Biochemist: The surface in question belongs to the DUF1176 domain-containing protein from Cyanophyceae. The binder covers a patch built from loops and strands, with a stretch of helix at one edge. It offers greasy side chains, tyrosines, exposed glycine backbone and a few charges. Here are the two chains.
Target sequence: MRFKFITFSTLISLGLGLSSCQNQSNPSAPEPDGTTPTDPTEEPIPVPAEPLPLVNSQGADTKEVEVVDQNYSSPDISQAIIPELLENREELGLCQEFRFESELTEAASNVYRVGEDEYLVHLVCGSTAYQLLQNYFLYRRDEDQFDLTPLPITYFYQDTDQQLIKETEVTRAGYSEYDPSSQTISIFTKGRGLGDCGSLGFYQFTGTDLSLNRFLLKDECDGNYIEPINYPQVYP
Starting binder sequence: MSFEELSEYSKIFLELVKEALEKYGDLMTEEKKEMFYQIIYYMEKNNFFINREVLEKLKELKENEDYTPEDFIDLIIEIFFSP

Computed backbone of the complex, before any changes:
């Protein structure tokens, strides 16, 4: 019978936080439709490699927003943060997956400067078969030390009686983007691999946490395509 | 590995799905064919992620002497239609 058993065992042993095959489909999140693979802007000029230590080169980052760095006096260390977290991963208790693969984390994670010495860290620690495991942290730097605070993510699902249940987790499966102009995070979670059902949550970064602005939910996996932004709103 | 390399895995998976439909379509029930058409429609309409392990498993099943075409078809359906 079953690829089902073998496949899920294999995926589970690689998927962080996932015995969630048992967790009921938390339906939900959208992929931002029409957002092609959002790559960082194509190369800015490769910054001429300085002989300086890697951490001292300010990334000339051009995630289109970083022109605003002129408002800060200290160097932008955004490009150095993921490598630093991975170097200290075990001490920090980060990404304790069974088979952590740093290449995925490096490719899918992002860092956004949100204050003089404060950075919003989007850390992807792993994947399921068809979704990424999204985590957000507030990173605060003080000289040679830093503080890393997980930011819990609020979401809704419907139970078998169609009652709306509110939950909060530090890790959420799906696809996530951050808009620095509004400081808003979107998270699309598919209810199943097809993506015909799921949820789309919008969160405001408040400076200290993620505050849920809107939550859209399509609970029925019926094969009918609806853009996730048009899913029924269940919050507020 | 870069995010663009992750996207290449998804493109390879899409090609595997299309090849399976072309090669084994006559062995599929009408319901399974319709499920494959939906998979292709959604994958071409949206960006999607398929992890490397799933792709490697599909390739292994394709090359394994114990593999049946139905085993391959059913794995693809399970990835997309199971929660």
């Amino acid at each position: 019978m079953r690829f089902k058993f073998i496949t899920f065992s294999t995926l589970i042993s690689l998927g962080l936080g996932l015995s969630s095959c048992q967790n009921q489909s938390n339906p939900s999140a959208p992929e931002p439709d029409g957002t092609t693979p959002t790559d960082p802007t194509e190369e800015p000029i490769p910054v001429p490699a300085e002989p300086l230590p890697l951490v001292n080169s300010q990334g000339a980052d051009t995630k289109e927003v970083e022109v605003v760095d002129q408002n800060y006096s200290s160097p932008d260390i955004s490009q150095a943060i993921i490598p630093e977290l991975l170097e200290n991963r075990e001490e920090l208790g980060l990404c304790q997956e069974f088979r952590f693969e740093s290449e995925l984390t490096e490719a899918a994670s992002n860092v956004y400067r949100v204050g003089e010495d404060e950075y919003l860290v989007h850390l992807v620690c792993g994947s399921t078969a068809y979704q990424l495991l999204q985590n957000y942290f507030l990173y605060r730097r003080d000289e040679d030390q830093f503080d890393l605070t997980p930011l819990p993510i609020t979401y809704f699902y419907q139970d078998t009686d169609q009652q709306l249940i509110k939950e909060t987790e530090v890790t959420r499966a799906g696809y996530s983007e951050y808009d620095p102009s509004s400081q808003t995070i979107s998270i699309f979670t598919k209810g199943r691999g097809l993506g015909d059902c799921g949820s789309l949550g919008f969160y405001q970064f408040t400076g200290t946490d993620l505050s849920l602005n809107r939550f859209l939910l399509k609970d029925e996996c019926d094969g009918n395509y609806i853009e996730p932004i048009n899913y029924p709103q269940v919050y507020p | 590995m870069s995010f663009e390399e992750l996207s290449e895995y998804s493109k390879i998976f899409l090609e595997l799905v299309k090849e399976a439909l072309e090669k084994y379509g006559d062995l599929m029930t009408e319901e399974k064919k319709e499920m494959f058409y939906q998979i292709i429609y959604y994958m071409e309409k949206n960006n999607f992620f398929i992890n490397r392990e799933v792709l490697e498993k599909l390739k292994e099943l394709k090359e394994n002497e114990d593999y049946t075409p139905e085993d391959f078809i059913d794995l693809i359906i399970e990835i997309f239609f199971s929660p």
How does the starting design sit on that patch?

Structural biologist: Everything we say about it, poses and outcomes alike, is a structure prediction model's opinion of the interface; nothing here was measured at the bench. In that model, the binder's helix 2, the loop after it and the end of helix 4 do most of the work. Binder Tyr42 lies against the target's Leu194, Gly195, Asp196 and Tyr225. Binder Phe49, in the loop, sits among the target's Ser127, Tyr130, Gln131, Leu132 and Tyr175. Next to it, binder Asn51 hydrogen-bonds to the backbone of Thr128, and binder Arg52 forms a salt bridge with Glu101. Each round is compared with the parent sequence, which changes only if a substitution is predicted to improve it.

Biochemist: Start near the end of helix 4, with Phe80Ala. What is the predicted consequence for target engagement?

Structural biologist: Probably stronger engagement, so Phe80Ala joins the parent sequence. Phe80 packs on the target's Gly193 and Leu194, and its backbone hydrogen-bonds with both. Ala80 keeps the backbone bonds and gives up the packing. The contact list alone doesn't explain a gain; one inference is that a small side chain suits this spot better than a bulky ring.

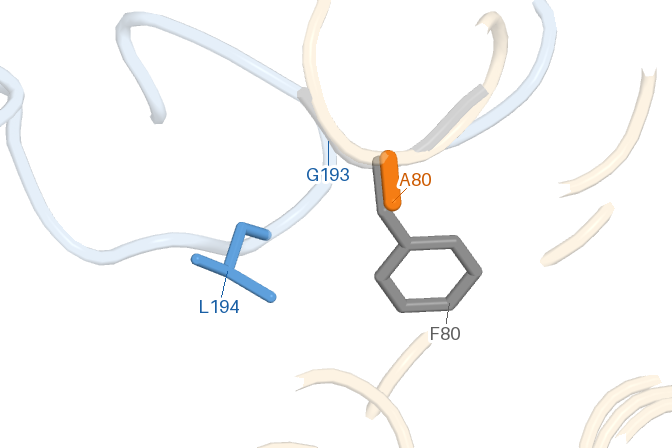
Phe80Ala beside the target's Gly193 and Leu194, with the old side chain in gray, the new one in orange and the target's residues in blue. Throughout, dashed lines are the polar contacts of just the one model drawn; a bond that most other predictions lack is treated as absent in the text.

Biochemist: Now helix 2. Rank Tyr42Glu against the parent sequence: which is predicted to bind more strongly?

Structural biologist: The parent sequence does, by the model's ranking, and it stays in place. Tyr42 packs on the target's Leu194, Gly195, Asp196, Gly223 and Tyr225, and its side chain hydrogen-bonds to the backbone of Gly223, Asn224 and Tyr225. Glu42 still touches Leu194 and Tyr225, but the hydrogen bonds are gone. The likely reason is that glutamate has no aromatic ring to cover this surface.

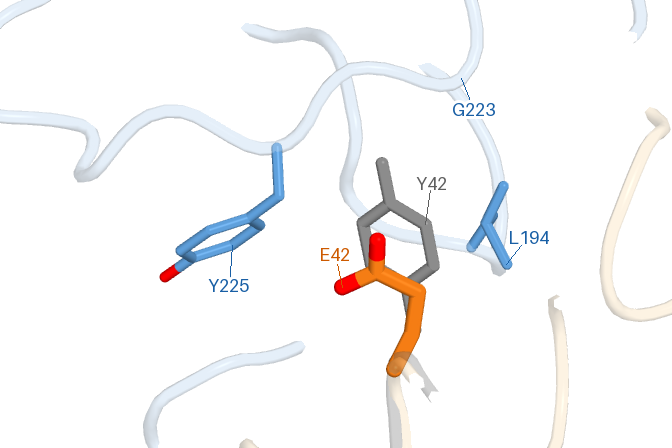
Tyr42Glu with the target's Leu194, Gly223 and Tyr225.

Biochemist: Picture a binder that differs from the parent sequence only by Pro83Tyr, at the very end of the chain. How would its affinity compare?

Structural biologist: Lower than the parent's, according to the prediction, so proline stays. Pro83 makes only slight contact with the target's Tyr130, Gly191 and Arg192. Tyr83 packs on Arg192 and Cys221, and binder Phe48 picks up a contact with Lys190. On paper that is more contact, not less, so the contacts don't explain the drop.

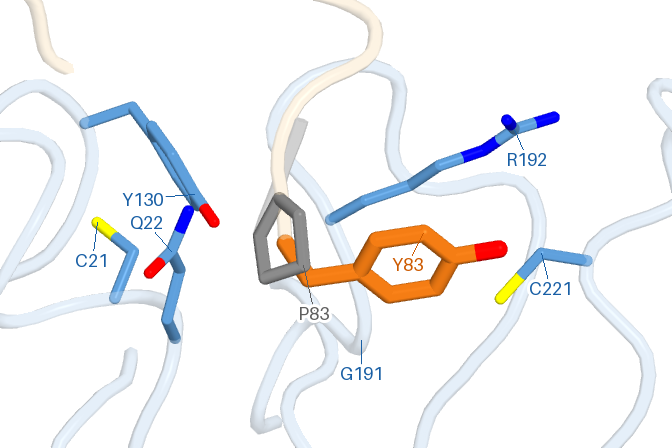
Pro83Tyr near the target's Cys21, Gln22, Tyr130, Gly191, Arg192 and Cys221.

Biochemist: Back to position 80, now alanine. Does Ala80Ser cost us anything in binding?

Structural biologist: No cost is predicted; binding holds, and the parent sequence is unchanged. Ser80 keeps the same backbone hydrogen bonds with the target's Gly193 and Leu194, while binder Phe48 gains a contact with Lys190. Serine is nearly as small as alanine, which probably explains why the swap is tolerated.

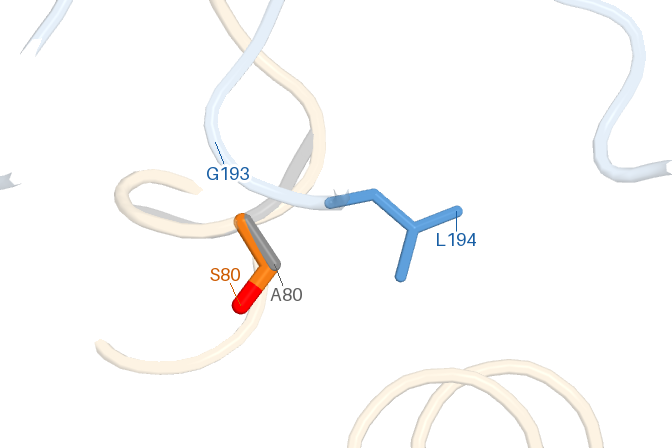
Ala80Ser beside the target's Gly193 and Leu194.

Biochemist: Over to helix 1, at the edge of the interface. Does Phe3Tyr leave the predicted affinity intact?

Structural biologist: Yes, it is expected to stay as it was, and so does the parent sequence. Phe3 only grazes the target's Ala107, whereas Tyr3 packs on Leu132. Both side chains are large and aromatic, and the new contact seems to add little.

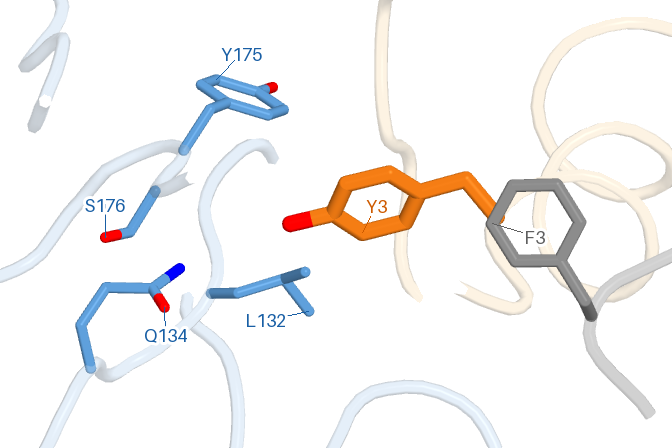
Phe3Tyr with the target's Leu132, Gln134, Tyr175 and Ser176.

Biochemist: Next, a pair: Lys45Arg + Phe49Tyr, one on helix 2 and one in the loop after it. What should we expect for target engagement?

Structural biologist: Probably no change, so the parent sequence carries on. Lys45 packs on the target's Tyr225, and Arg45 has no steady contact. Tyr49 keeps all of Phe49's neighbors, Ser127, Tyr130, Gln131, Leu132 and Tyr175, along with the backbone hydrogen bond to Tyr175, and adds a hydrogen bond to Ser127. Binder Tyr42 loses its contact with Gly195. A plausible reading is that position 49 accepts tyrosine because the aromatic ring is preserved, though the pair was judged together.

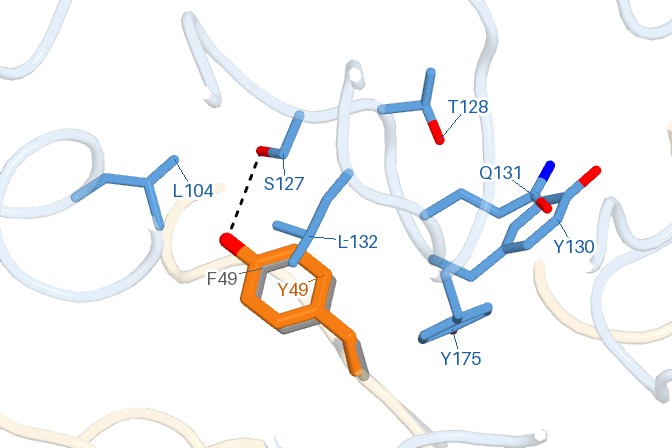
Phe49Tyr among the target's Leu104, Ser127, Thr128, Tyr130, Gln131, Leu132 and Tyr175.

Biochemist: Another pair touches position 49: Ile39Val + Phe49Leu. Which ranks higher, this variant or the parent sequence?

Structural biologist: The parent sequence, and by a large predicted margin; it is kept. Residue 39, on helix 2, brushes the target's Leu194 as either isoleucine or valine. Leu49 retains the backbone hydrogen bond to Tyr175 but packs on Tyr175 alone, losing Ser127, Tyr130, Gln131 and Leu132. Binder Phe48 gains Tyr130, and binder Phe81 loses Arg192. The lost aromatic ring at 49 is the likelier culprit, but the pair doesn't prove it.

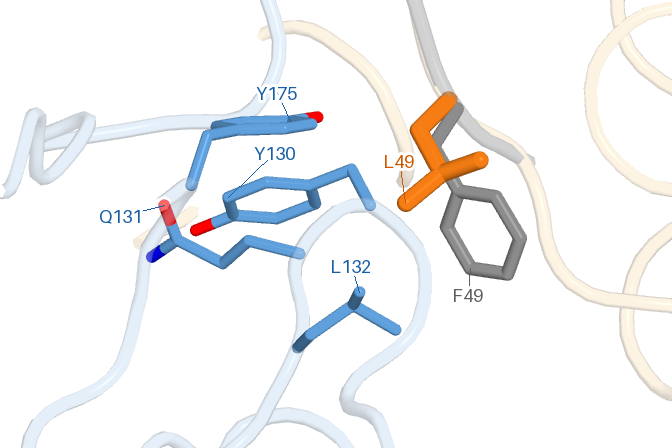
Phe49Leu with the target's Tyr130, Gln131, Leu132 and Tyr175.

Biochemist: Now its neighbor in the loop. If Phe48Asp were the only difference, how would affinity compare?

Structural biologist: Comparable, roughly unchanged in the model, and the parent sequence stands. Phe48 packs on the target's Gly193. Asp48 drops that and forms a salt bridge with Lys190. Opposite charges attract, so the new pairing may make up for the lost greasy contact.

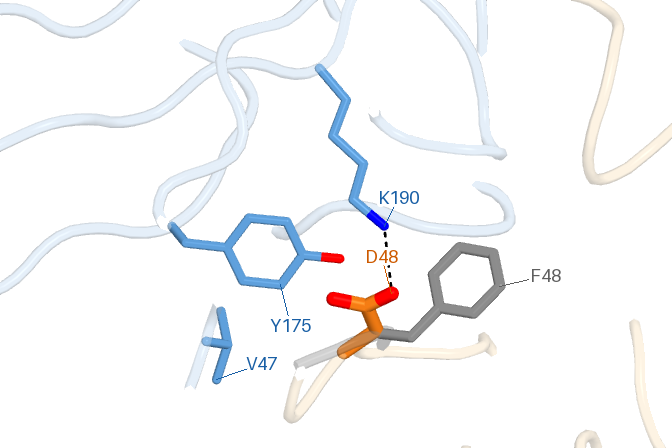
Phe48Asp with the target's Val47, Tyr175 and Lys190.

Biochemist: Helix 1 again. Does Phe3Leu cost us any binding?

Structural biologist: None that the model sees; binding holds and the parent sequence remains. Leu3 packs on the target's Ala107, which Phe3 only grazes, and binder Pro83 gains a contact with Glu31. As with tyrosine here, the contacts move without a predicted effect, so this position seems undemanding.

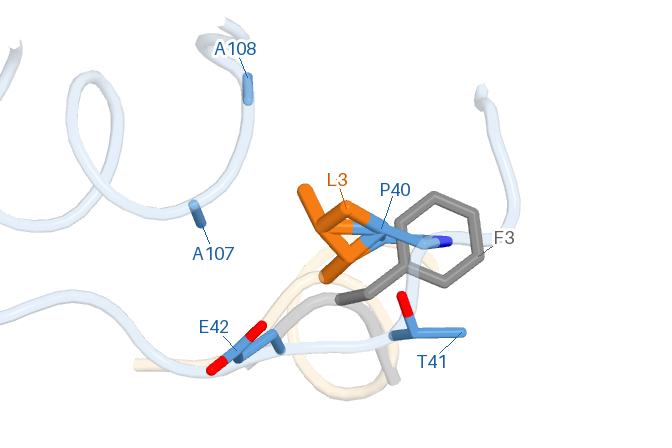
Phe3Leu near the target's Pro40, Thr41, Glu42, Ala107 and Ala108.

Biochemist: Take Tyr42Gln + Phe81Met, on helices 2 and 4. Is the predicted affinity left intact?

Structural biologist: No, it is predicted to drop, so neither substitution is carried forward. Gln42 keeps packing on the target's Leu194 and Tyr225 but loses Gly195, Asp196, Gly223 and the hydrogen bonds to the backbone of 223 to 225. Phe81 packs on Arg192 and Leu194; Met81 only brushes Arg192. Both positions lose an aromatic ring and contacts, so the blame can't be divided, though Tyr42Glu alone also ranked lower.

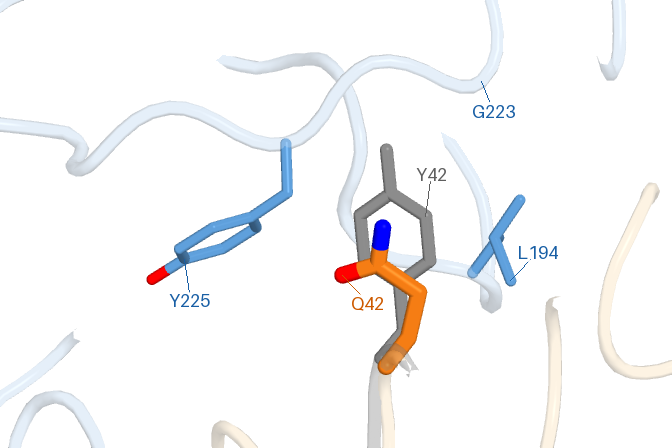
Tyr42Gln with the target's Leu194, Gly223 and Tyr225.

Biochemist: At helix 3, consider Glu53Asp. What does the model expect for engagement?

Structural biologist: Probably no change, and the parent sequence is kept. Glu53 forms a salt bridge with the target's Arg99 while sitting close to the like-charged Glu101. Asp53 does exactly the same, and binder Phe48 gains Lys190. The conserved negative charge is the probable reason nothing shifts.

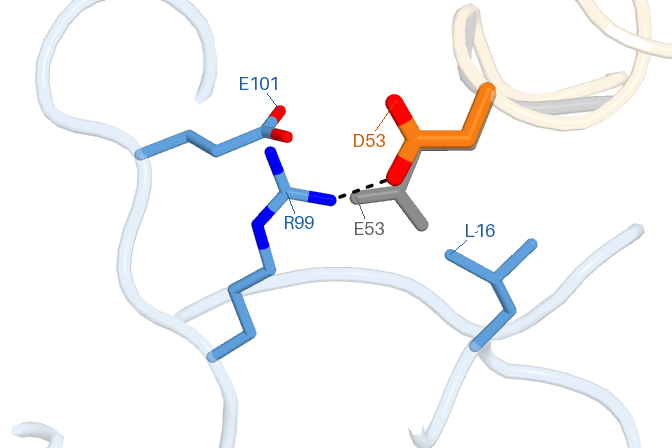
Glu53Asp with the target's Leu16, Arg99 and Glu101.

Biochemist: Lys45Asn + Ala80Phe restores the original phenylalanine at 80 and changes 45 as well. Which binds more strongly on prediction, the variant or the parent sequence?

Structural biologist: The parent sequence, which therefore stays. Phe80 regains its packing on the target's Gly193 and Leu194, with the backbone bonds intact. Asn45 loses Lys45's contact with Tyr225. Binder Tyr42 loses Asp196 and its hydrogen bonds to the backbone of Gly223 and Asn224, while binder Phe3 gains Leu132. The result agrees with the first round, where a small residue at 80 was favored, but the pair doesn't isolate it.

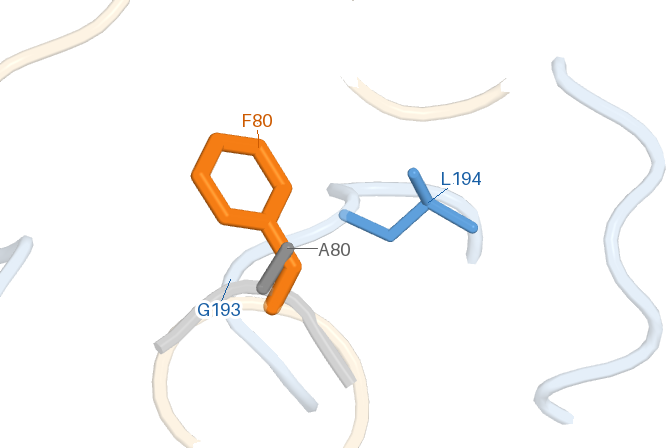
Ala80Phe beside the target's Gly193 and Leu194.

Biochemist: Position 49 by itself, then. How would a binder carrying only Phe49Val compare in affinity?

Structural biologist: Lower than the parent sequence, the model suggests, so phenylalanine stays. Val49 keeps the backbone hydrogen bond to the target's Tyr175 and packs on Leu132 and Tyr175, but it no longer reaches Ser127, Tyr130 or Gln131. With nothing else changed, the loss belongs to this substitution, probably because valine is too small and lacks the ring.

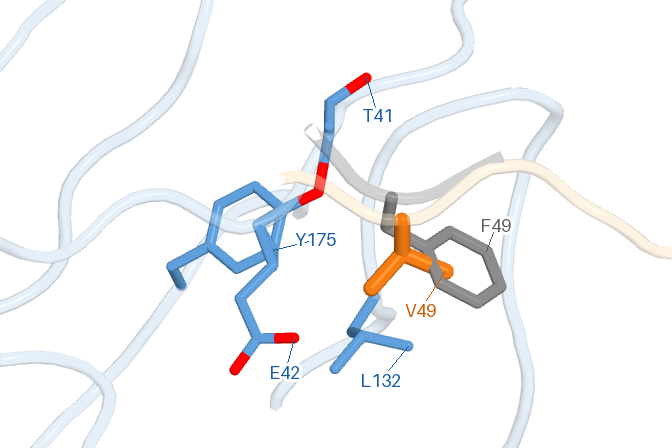
Phe49Val with the target's Thr41, Glu42, Leu132 and Tyr175.

Biochemist: Earlier in that loop sit two asparagines. Does Asn46Gln + Asn47Asp cost us anything?

Structural biologist: No, it is predicted to gain binding, and both substitutions enter the parent sequence. Asn46 barely reaches the target's Tyr225; Gln46 packs on Phe188, Gly195 and Tyr225, and its side chain hydrogen-bonds to the backbone of Gly195. Asn47 just grazes Lys190; Asp47 packs on Tyr175, and its backbone hydrogen-bonds to Lys190, despite the like charge of nearby Glu177. Glutamine's longer polar side chain plausibly helps, but the two changes came together and can't be ranked.

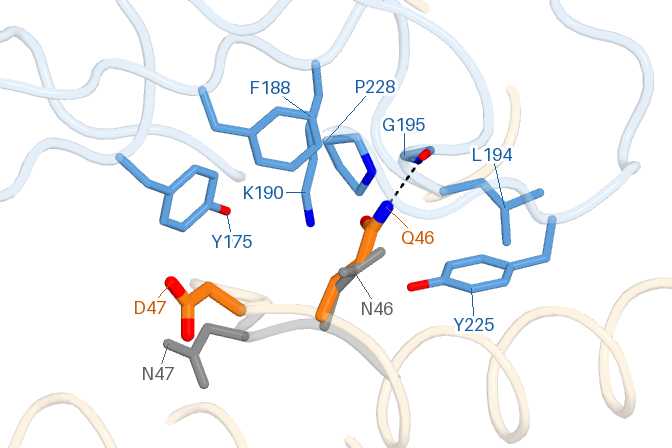
Asn46Gln + Asn47Asp with the target's Tyr175, Phe188, Lys190, Leu194, Gly195, Tyr225 and Pro228.

Biochemist: With that new parent sequence, try Phe48Ser + Phe49Ile. Does predicted affinity survive intact?

Structural biologist: No, it is expected to drop, and the parent sequence holds. Phe48 packs on the target's Gly193 and Leu194; Ser48 hydrogen-bonds to Lys190 instead. Ile49 keeps Leu132, Tyr175 and the backbone hydrogen bond, but loses Ser127, Tyr130 and Gln131. Binder Asp47 also loses its backbone bond to Lys190, while binder Leu6 gains Leu104. The missing ring at 49 fits the earlier rounds, though this pair alone can't assign the loss.

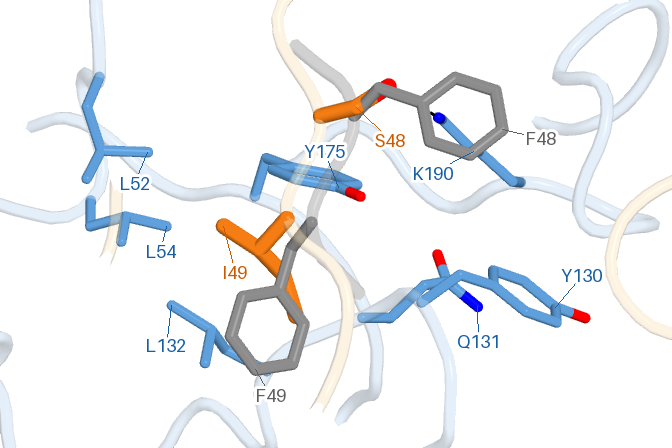
Phe48Ser + Phe49Ile with the target's Leu52, Leu54, Tyr130, Gln131, Leu132, Tyr175 and Lys190.

Biochemist: The same serine in other company: Ser7Lys + Phe48Ser. What is the likely effect on engagement?

Structural biologist: Probably none, and the parent sequence is retained. Residue 7, on helix 1, has no steady target contact as serine or lysine. Ser48 gives up Gly193 and Leu194 and only skims the target's Tyr175 and Lys190; binder Leu6 gains Leu104. Since Phe48Ser is tolerated here, Phe49Ile looks the likelier cause of the previous drop.

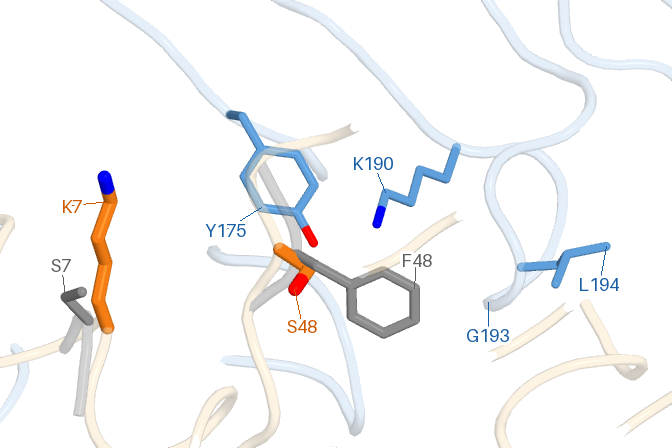
Ser7Lys + Phe48Ser with the target's Tyr175, Lys190, Gly193 and Leu194.

Biochemist: And Leu6Arg, also on helix 1? Rank it against the parent sequence.

Structural biologist: Neither comes out ahead; the model treats them as equivalent, so leucine stays. Leu6 packs on the target's Ala108, and Arg6 packs on Tyr175. Binder Met1 gains contacts with Ala108 and Leu132, while binder Phe48 loses its packing on Gly193 and binder Ser82 its backbone bond there. Gains and losses may simply offset each other.

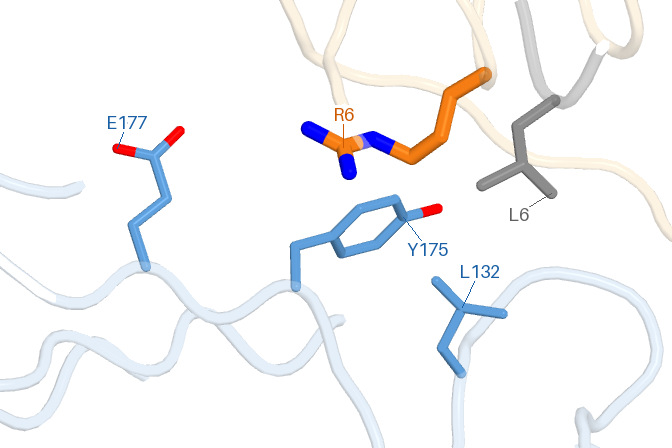
Leu6Arg with the target's Leu132, Tyr175 and Glu177.

Biochemist: So which design finishes as the overall best?

Structural biologist: The one carrying Phe80Ala + Asn46Gln + Asn47Asp, predicted to bind far more strongly than the starting design.
Final binder sequence: MSFEELSEYSKIFLELVKEALEKYGDLMTEEKKEMFYQIIYYMEKQDFFINREVLEKLKELKENEDYTPEDFIDLIIEIAFSP

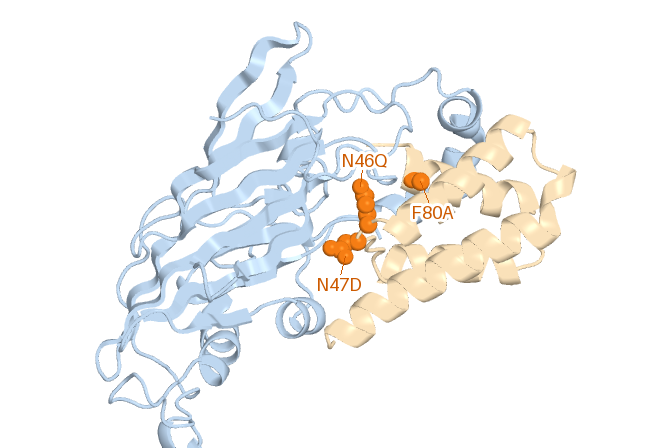
The whole final complex, with the target in pale blue, the binder in pale orange and the side chains that differ from the start as orange spheres.

Biochemist: What, then, does this target want from a binder?

Structural biologist: The predictions favor an aromatic side chain at binder position 49, set among the target's Ser127, Tyr130, Gln131, Leu132 and Tyr175. Valine alone ranks lower, leucine and isoleucine do so in pairs, and tyrosine holds level, also in a pair. They favor tyrosine at 42, where it packs beside Leu194 and Tyr225 and hydrogen-bonds to nearby backbone. Glutamate there is predicted to weaken binding, and glutamine does so alongside a change at 81.

At 80, keep the side chain small: alanine or serine against Gly193 and Leu194, not phenylalanine. At 46 and 47, glutamine and aspartate are favored as a pair, with their separate shares unknown. At 53, either acid serves opposite Arg99.

Positions 3, 6 and 48 look permissive for the changes tried, so they are reasonable places to adjust other properties. Avoid tyrosine at 83, even though the contacts don't say why. That case carries a broader caution: more contacts in a model don't guarantee a better predicted binder, and only an experiment can show whether any of these designs binds.